User: The target is the zinc ribbon domain-containing regulatory protein FmdB from Lachnospiraceae, or possibly one domain of it: MMYMHYCKPCHRVHMLNGHKMTCPKCGGSITELRIPYMEYVSMDMDERNAFKTRCADETQLKELSTTYRMYKYSKWYKELHG

The starting design is a 72-residue minibinder: SERRRLIRKVIAMIDELRDQFEIVAMNAGDEDEDDPPPPPSSPEASAEAQFVLYLLQRKIIKYERILAALLQ

Co-folded model of the target and the binder:
Amino acid sequence: MMYMHYCKPCHRVHMLNGHKMTCPKCGGSITELRIPYMEYVSMDMDERNAFKTRCADETQLKELSTTYRMYKYSKWYKELHG
Amino acid sequence: SERRRLIRKVIAMIDELRDQFEIVAMNAGDEDEDDPPPPPSSPEASAEAQFVLYLLQRKIIKYERILAALLQ
Repeated sequence: MMYMHYCKPCHRVHMLNGHKMTCPKCGGSITELRIPYMEYVSMDMDERNAFKTRCADETQLKELSTTYRMYKYSKWYKELHG
Repeated sequence: SERRRLIRKVIAMIDELRDQFEIVAMNAGDEDEDDPPPPPSSPEASAEAQFVLYLLQRKIIKYERILAALLQ
């Protein structure tokens, strides 16, 4: 399953398989985002640039970050932990 | 100029999309090392990556055509 991650040093959003902690480009720490990968991949240039600007803001990044709060898989996560 | 600014944005977007394509392609079979709530080696995961690669390639083609038009 692919999950979205933000790398601040690269200013890039990565689609990575699984829950990663390290940027594949620079080796820096990355933050997992709650946005589903299909929602991000569907974004156009302006939407992607606006989204990355939100990720660069520390306050907005906290709102965007999560480990297992993807809409599509929230039931699956609750079943495992619940 | 605004045209030159747009050209630079489109070039940067194409570069970003190609980078995303390469990373997804290299990590398509990668295992989840932390906590694999979904199975990391499922056939669904492989099909998922291939569909994303297809969508990324379509976007690259789209922006390459836009860039070509801007350079005319």

How does it sit on the target?

Reply: The structures and binding effects are all computed, not measured, and may be mistaken. Two binder helices form the interface. On the first, V10 and M13 rest against target M45, while E16 and Q20 make polar contacts around target Y40, R48 and K52. On the second, F51, V52, L55 and L56 cover a hydrophobic patch formed by target M2, M15, Y37, M38 and V41.

User: What does P37H do in the binder?

Reply: P37H is predicted to be neutral. The position lies in a loop, where neither proline nor histidine keeps hold of the target.

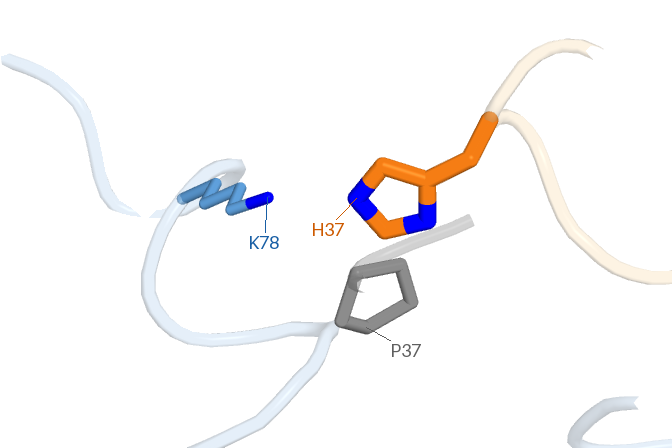
P37H near target K78, with the old binder laid onto the new pose, the old side chain gray, the new one orange and the target residue blue. Dashes in these pictures mark polar contacts in a single prediction; the discussion ignores those that don't recur across predictions.

User: What about K9L?

Reply: K9L leaves predicted affinity about the same. Both side chains lean on target M45 from the first helix, so leucine probably just replaces the hydrocarbon stem of lysine.

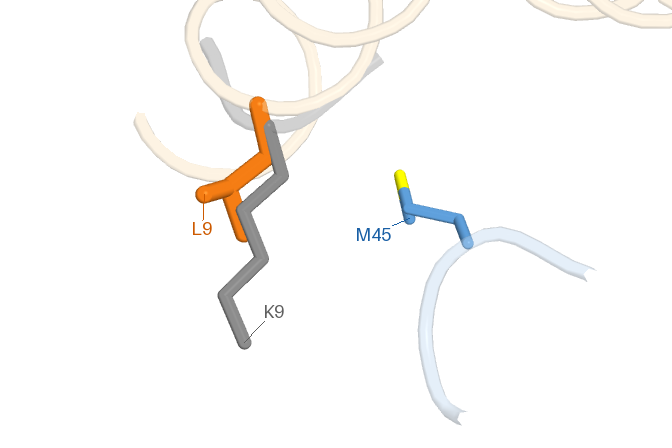
K9L beside target M45.

User: And reversing a charge with E16K?

Reply: Predicted affinity decreases sharply with E16K. The glutamate lies against target R12, hydrogen-bonds to Y40 and forms a salt bridge with K52, whereas the lysine candidate cannot be placed reliably. A positive charge is likely repelled by this basic patch.

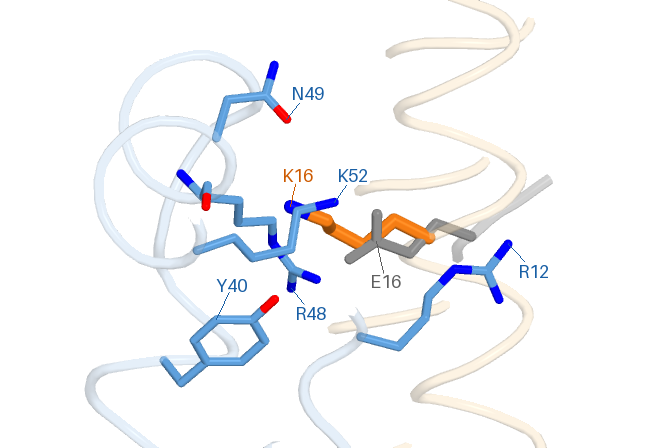
E16K laid onto the earlier pose, among target R12, Y40, R48 and K52.

User: How does Q20N fare?

Reply: Q20N increases predicted affinity and becomes the best design so far. Like glutamine, asparagine at this first-helix position touches target M15 and hydrogen-bonds to target R48 and the V13 backbone. Elsewhere, binder D15 loses its salt bridge to target R12, and binder V52 leaves target M15. These contacts do not explain the gain, though a shorter amide may give up less flexibility to make the same bonds.

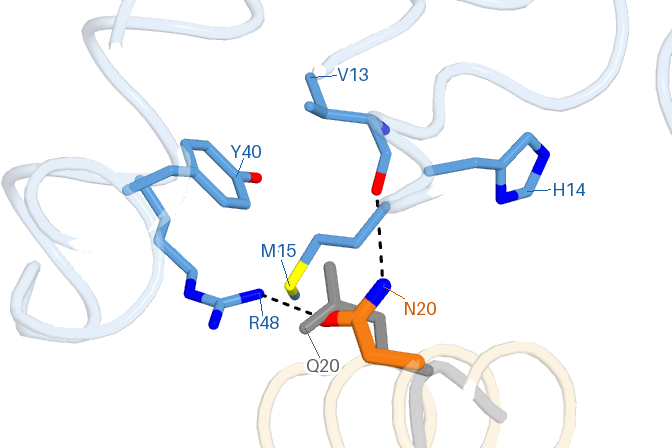
Q20N with target V13, M15, Y40 and R48.

User: With Q20N carried forward, what does N27Y do?

Reply: N27Y makes no appreciable difference to predicted affinity and is not kept. The first-helix asparagine only grazes target M15, L16 and N17. Tyrosine reaches target P24, without evident benefit.

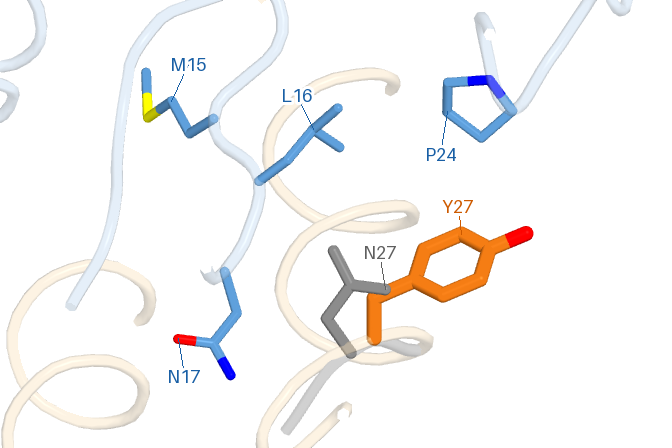
N27Y near target M15, L16, N17 and P24.

User: And S42H?

Reply: S42H is computed to be neutral. Neither serine nor histidine engages the target consistently from this loop position.

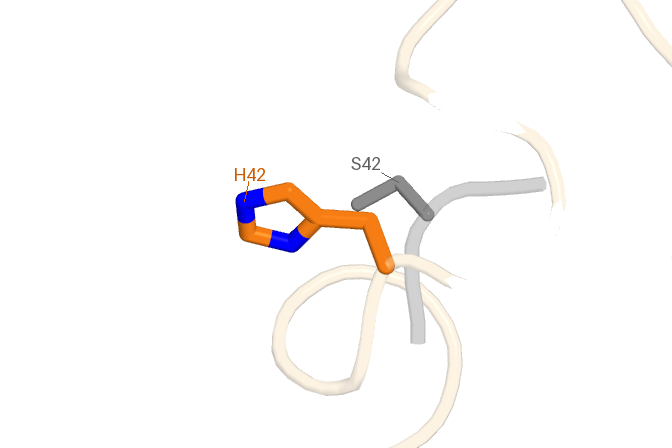
S42H, with no target residue close enough to draw.

User: What happens with E16D?

Reply: Predicted affinity holds steady with E16D, so E16 stays. In the best design so far, glutamate hydrogen-bonds to target Y40 and forms salt bridges with R48 and K52. Aspartate preserves these bonds but gives up packing against target R12 and K52, while binder D15 and D19 gain contacts with R12. The negative charge seems to matter more than side-chain length.

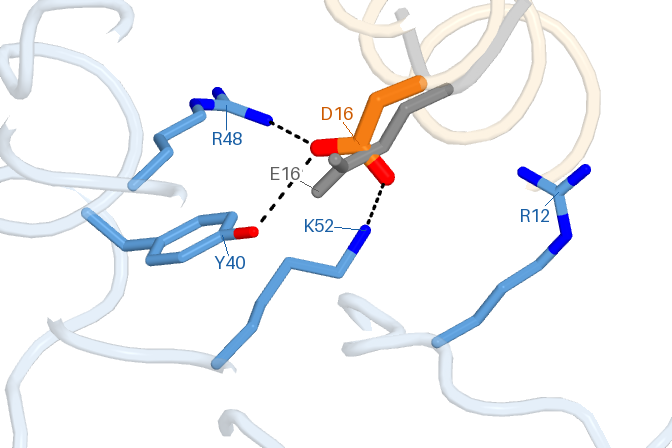
E16D among target R12, Y40, R48 and K52.

User: What about removing a charge with D19N?

Reply: D19N is predicted to be neutral and is not adopted. The first-helix aspartate pairs with target R12 and K25, while asparagine finds no lasting partner. The pose shifts: binder E16 loses its salt bridge to target K52 and packs against R48 instead of R12 and K52, and binder M13 and I23 reach target D44 and M15, respectively. The new packing may offset the lost charge pairs.

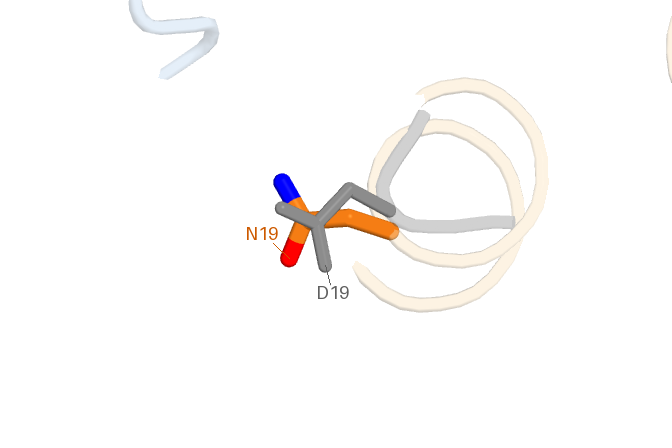
D19N, with the old binder laid onto the new pose and no target residue near enough to draw.

User: How does E16F compare?

Reply: The modelled interface deteriorates severely with E16F, and no dependable binding arrangement emerges. Phenylalanine cannot reproduce the glutamate's bonds to target Y40, R48 and K52. Taken with the lysine and aspartate candidates, this suggests that the position needs a carboxylate.

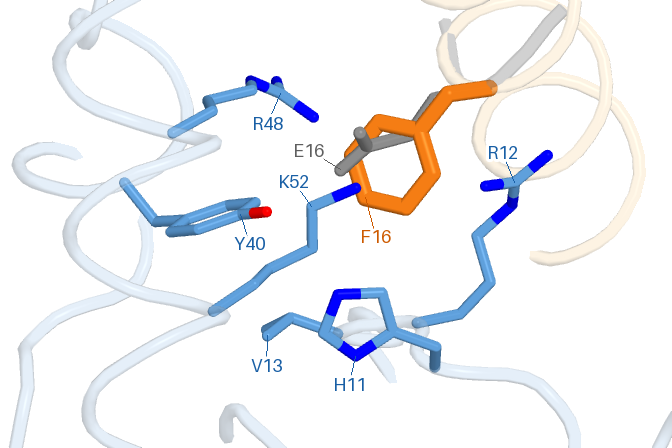
E16F laid onto the earlier pose, near target R12, Y40, R48 and K52.

User: What does L55A do on the second helix?

Reply: L55A leaves predicted affinity essentially unchanged, and leucine stays. Leucine touches target M38 and V41, while alanine reaches only V41. Binder E48 also loses its hydrogen bond to target Y37, but binder V52 and L56 pick up target M15 and V41, respectively, which may compensate.

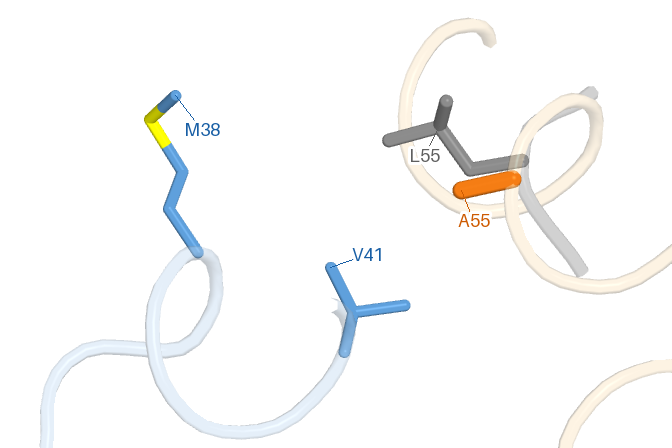
L55A facing target M38 and V41.

User: And N27D?

Reply: The computed effect of N27D is neutral. Asparagine skims target M15, L16 and N17, and aspartate skims only N17. As with tyrosine, the position appears too peripheral in this pose to matter much.

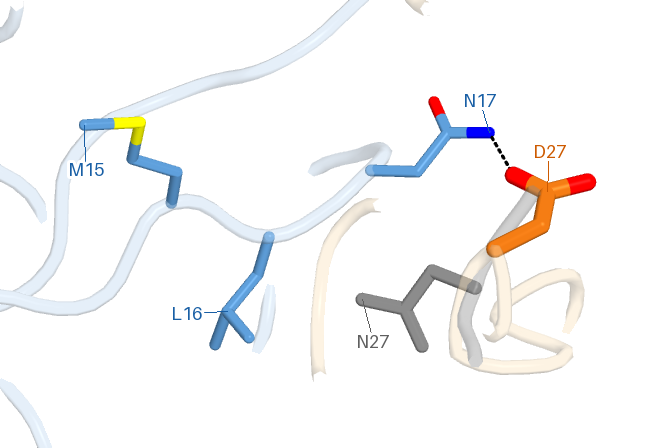
N27D near target M15, L16 and N17.

User: What about V52A?

Reply: V52A is computed to be favorable, making Q20N+V52A the best design so far. Valine on the second helix contacts target M2 and Y37, whereas alanine sits against target M38 and V41. The first helix adjusts too: binder M13, E16 and I23 gain packing with target D44, Y40 and M15, respectively. Meanwhile, E16 stops packing against target R12 and K52, and binder D19 loses its salt bridge to R12. The smaller side chain plausibly lets both helices settle into a better fit.

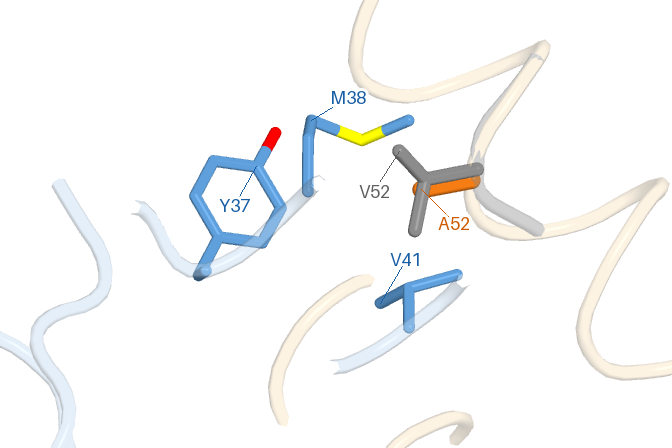
V52A with target Y37, M38 and V41, the old binder laid onto the new pose.

User: Starting from Q20N+V52A, what does I23A do?

Reply: Predicted affinity is about the same with I23A, so it is not kept. The first-helix isoleucine rests on target M2 and M15, which alanine hardly reaches, and binder V24 and A52 lose some packing too. A restored salt bridge from binder D19 to target R12 and a backbone hydrogen bond between binder D30 and target M1 may balance this.

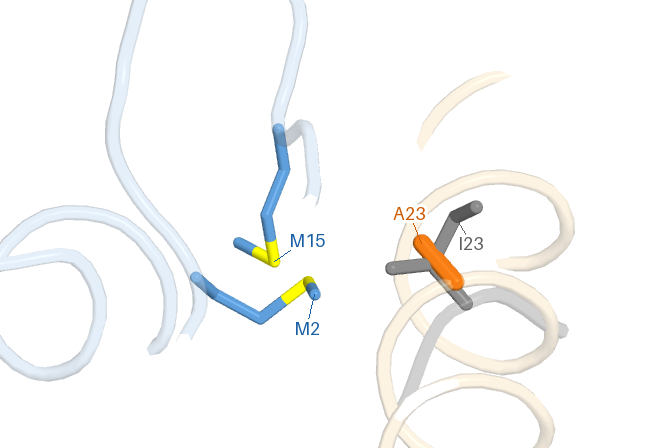
I23A beside target M2 and M15.

User: How about L56K?

Reply: L56K is predicted to be strongly deleterious. The second-helix leucine lies against target V41, and with lysine the binder's placement becomes uncertain. The likely cause is the cost of burying a charge against a hydrophobic surface.

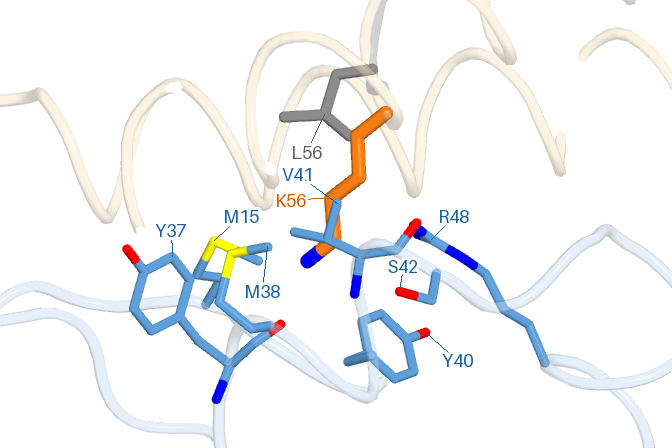
L56K laid onto the earlier pose, near target M15, Y40, V41 and R48.

User: And N20Y?

Reply: Predicted affinity is far lower with N20Y. Asparagine now touches target M15 and hydrogen-bonds to R48, while the tyrosine candidate yields no trustworthy complex. Since glutamine is accommodated and asparagine does better, the site probably has room for a compact polar group but not an aromatic ring.

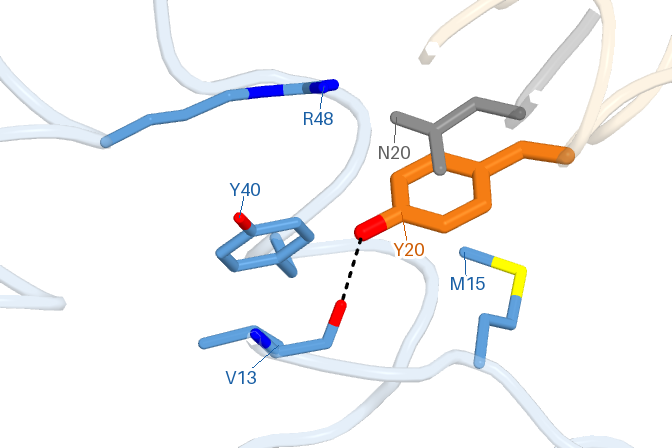
N20Y laid onto the earlier pose, among target V13, M15, Y40 and R48.

User: What does L17Y do?

Reply: L17Y comes out neutral in the predictions and is not carried forward. The first-helix leucine only brushes target R48, whereas tyrosine lies against it and hydrogen-bonds to the backbone of target M43. Binder D30 also gains a hydrogen bond to target N17. However, binder M13 and E16 lose packing with target D44 and Y40, so the changes may cancel.

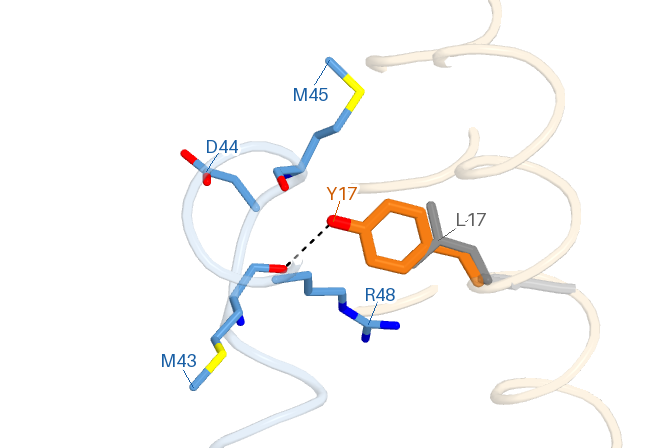
L17Y near target M43, D44, M45 and R48.

User: And F51L?

Reply: F51L has little effect on predicted affinity, and phenylalanine stays. Either side chain covers target M38 from the second helix, so the ring seems dispensable. Elsewhere, binder E16 loses its salt bridge to target K52 and binder A52 leaves target V41, while binder D30 gains a backbone hydrogen bond with target M1.

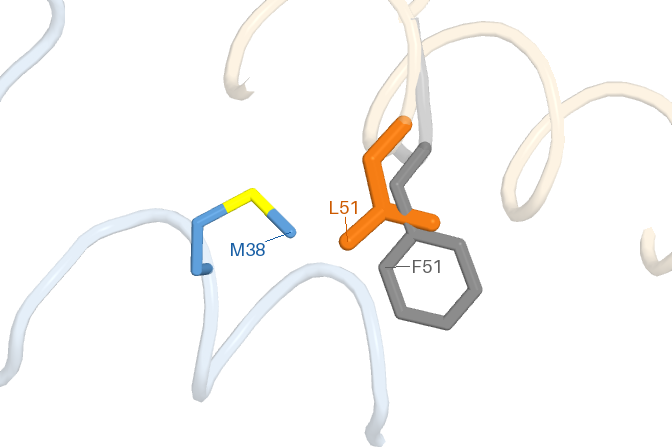
F51L beside target M38.

User: Which design is best overall?

Reply: Q20N+V52A, whose interface is confidently modelled and whose predicted affinity is far higher than the starting design's: SERRRLIRKVIAMIDELRDNFEIVAMNAGDEDEDDPPPPPSSPEASAEAQFALYLLQRKIIKYERILAALLQ

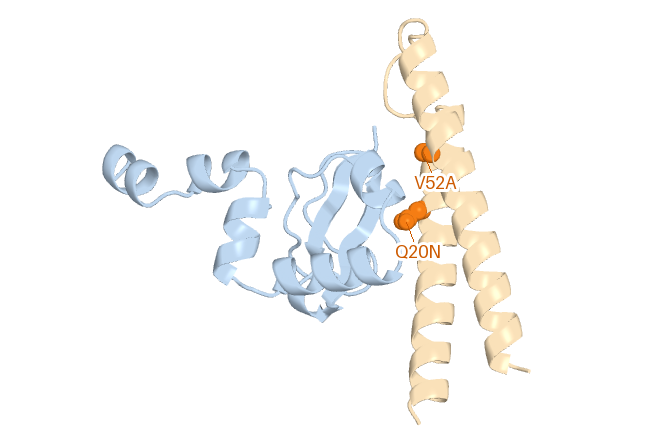
The whole final complex, with the target pale blue, the binder pale orange and the Q20N+V52A side chains as orange spheres.

User: What does this target want from a binder?

Reply: On the binder's first helix, the predictions favor an acidic residue at position 16, facing target Y40, R48 and K52, and a compact amide at 20, against target M15 and R48. On the second, they favor alanine over valine at 52, beside target M38 and V41, and a hydrophobic residue such as leucine at 56, against V41. Binder V10, M13 and Y63 surround target M45, and binder E48 and K59 hydrogen-bond to target Y37 and the S42 backbone, though no candidate tests their importance.

Binder positions 9, 17, 19, 23, 27, 51 and 55 and loop positions 37 and 42 tolerate the individual mutations tried, without predicted gain. What the predictions argue against is a positive or aromatic side chain at 16, a bulky ring at 20, and a charged residue such as lysine at 56.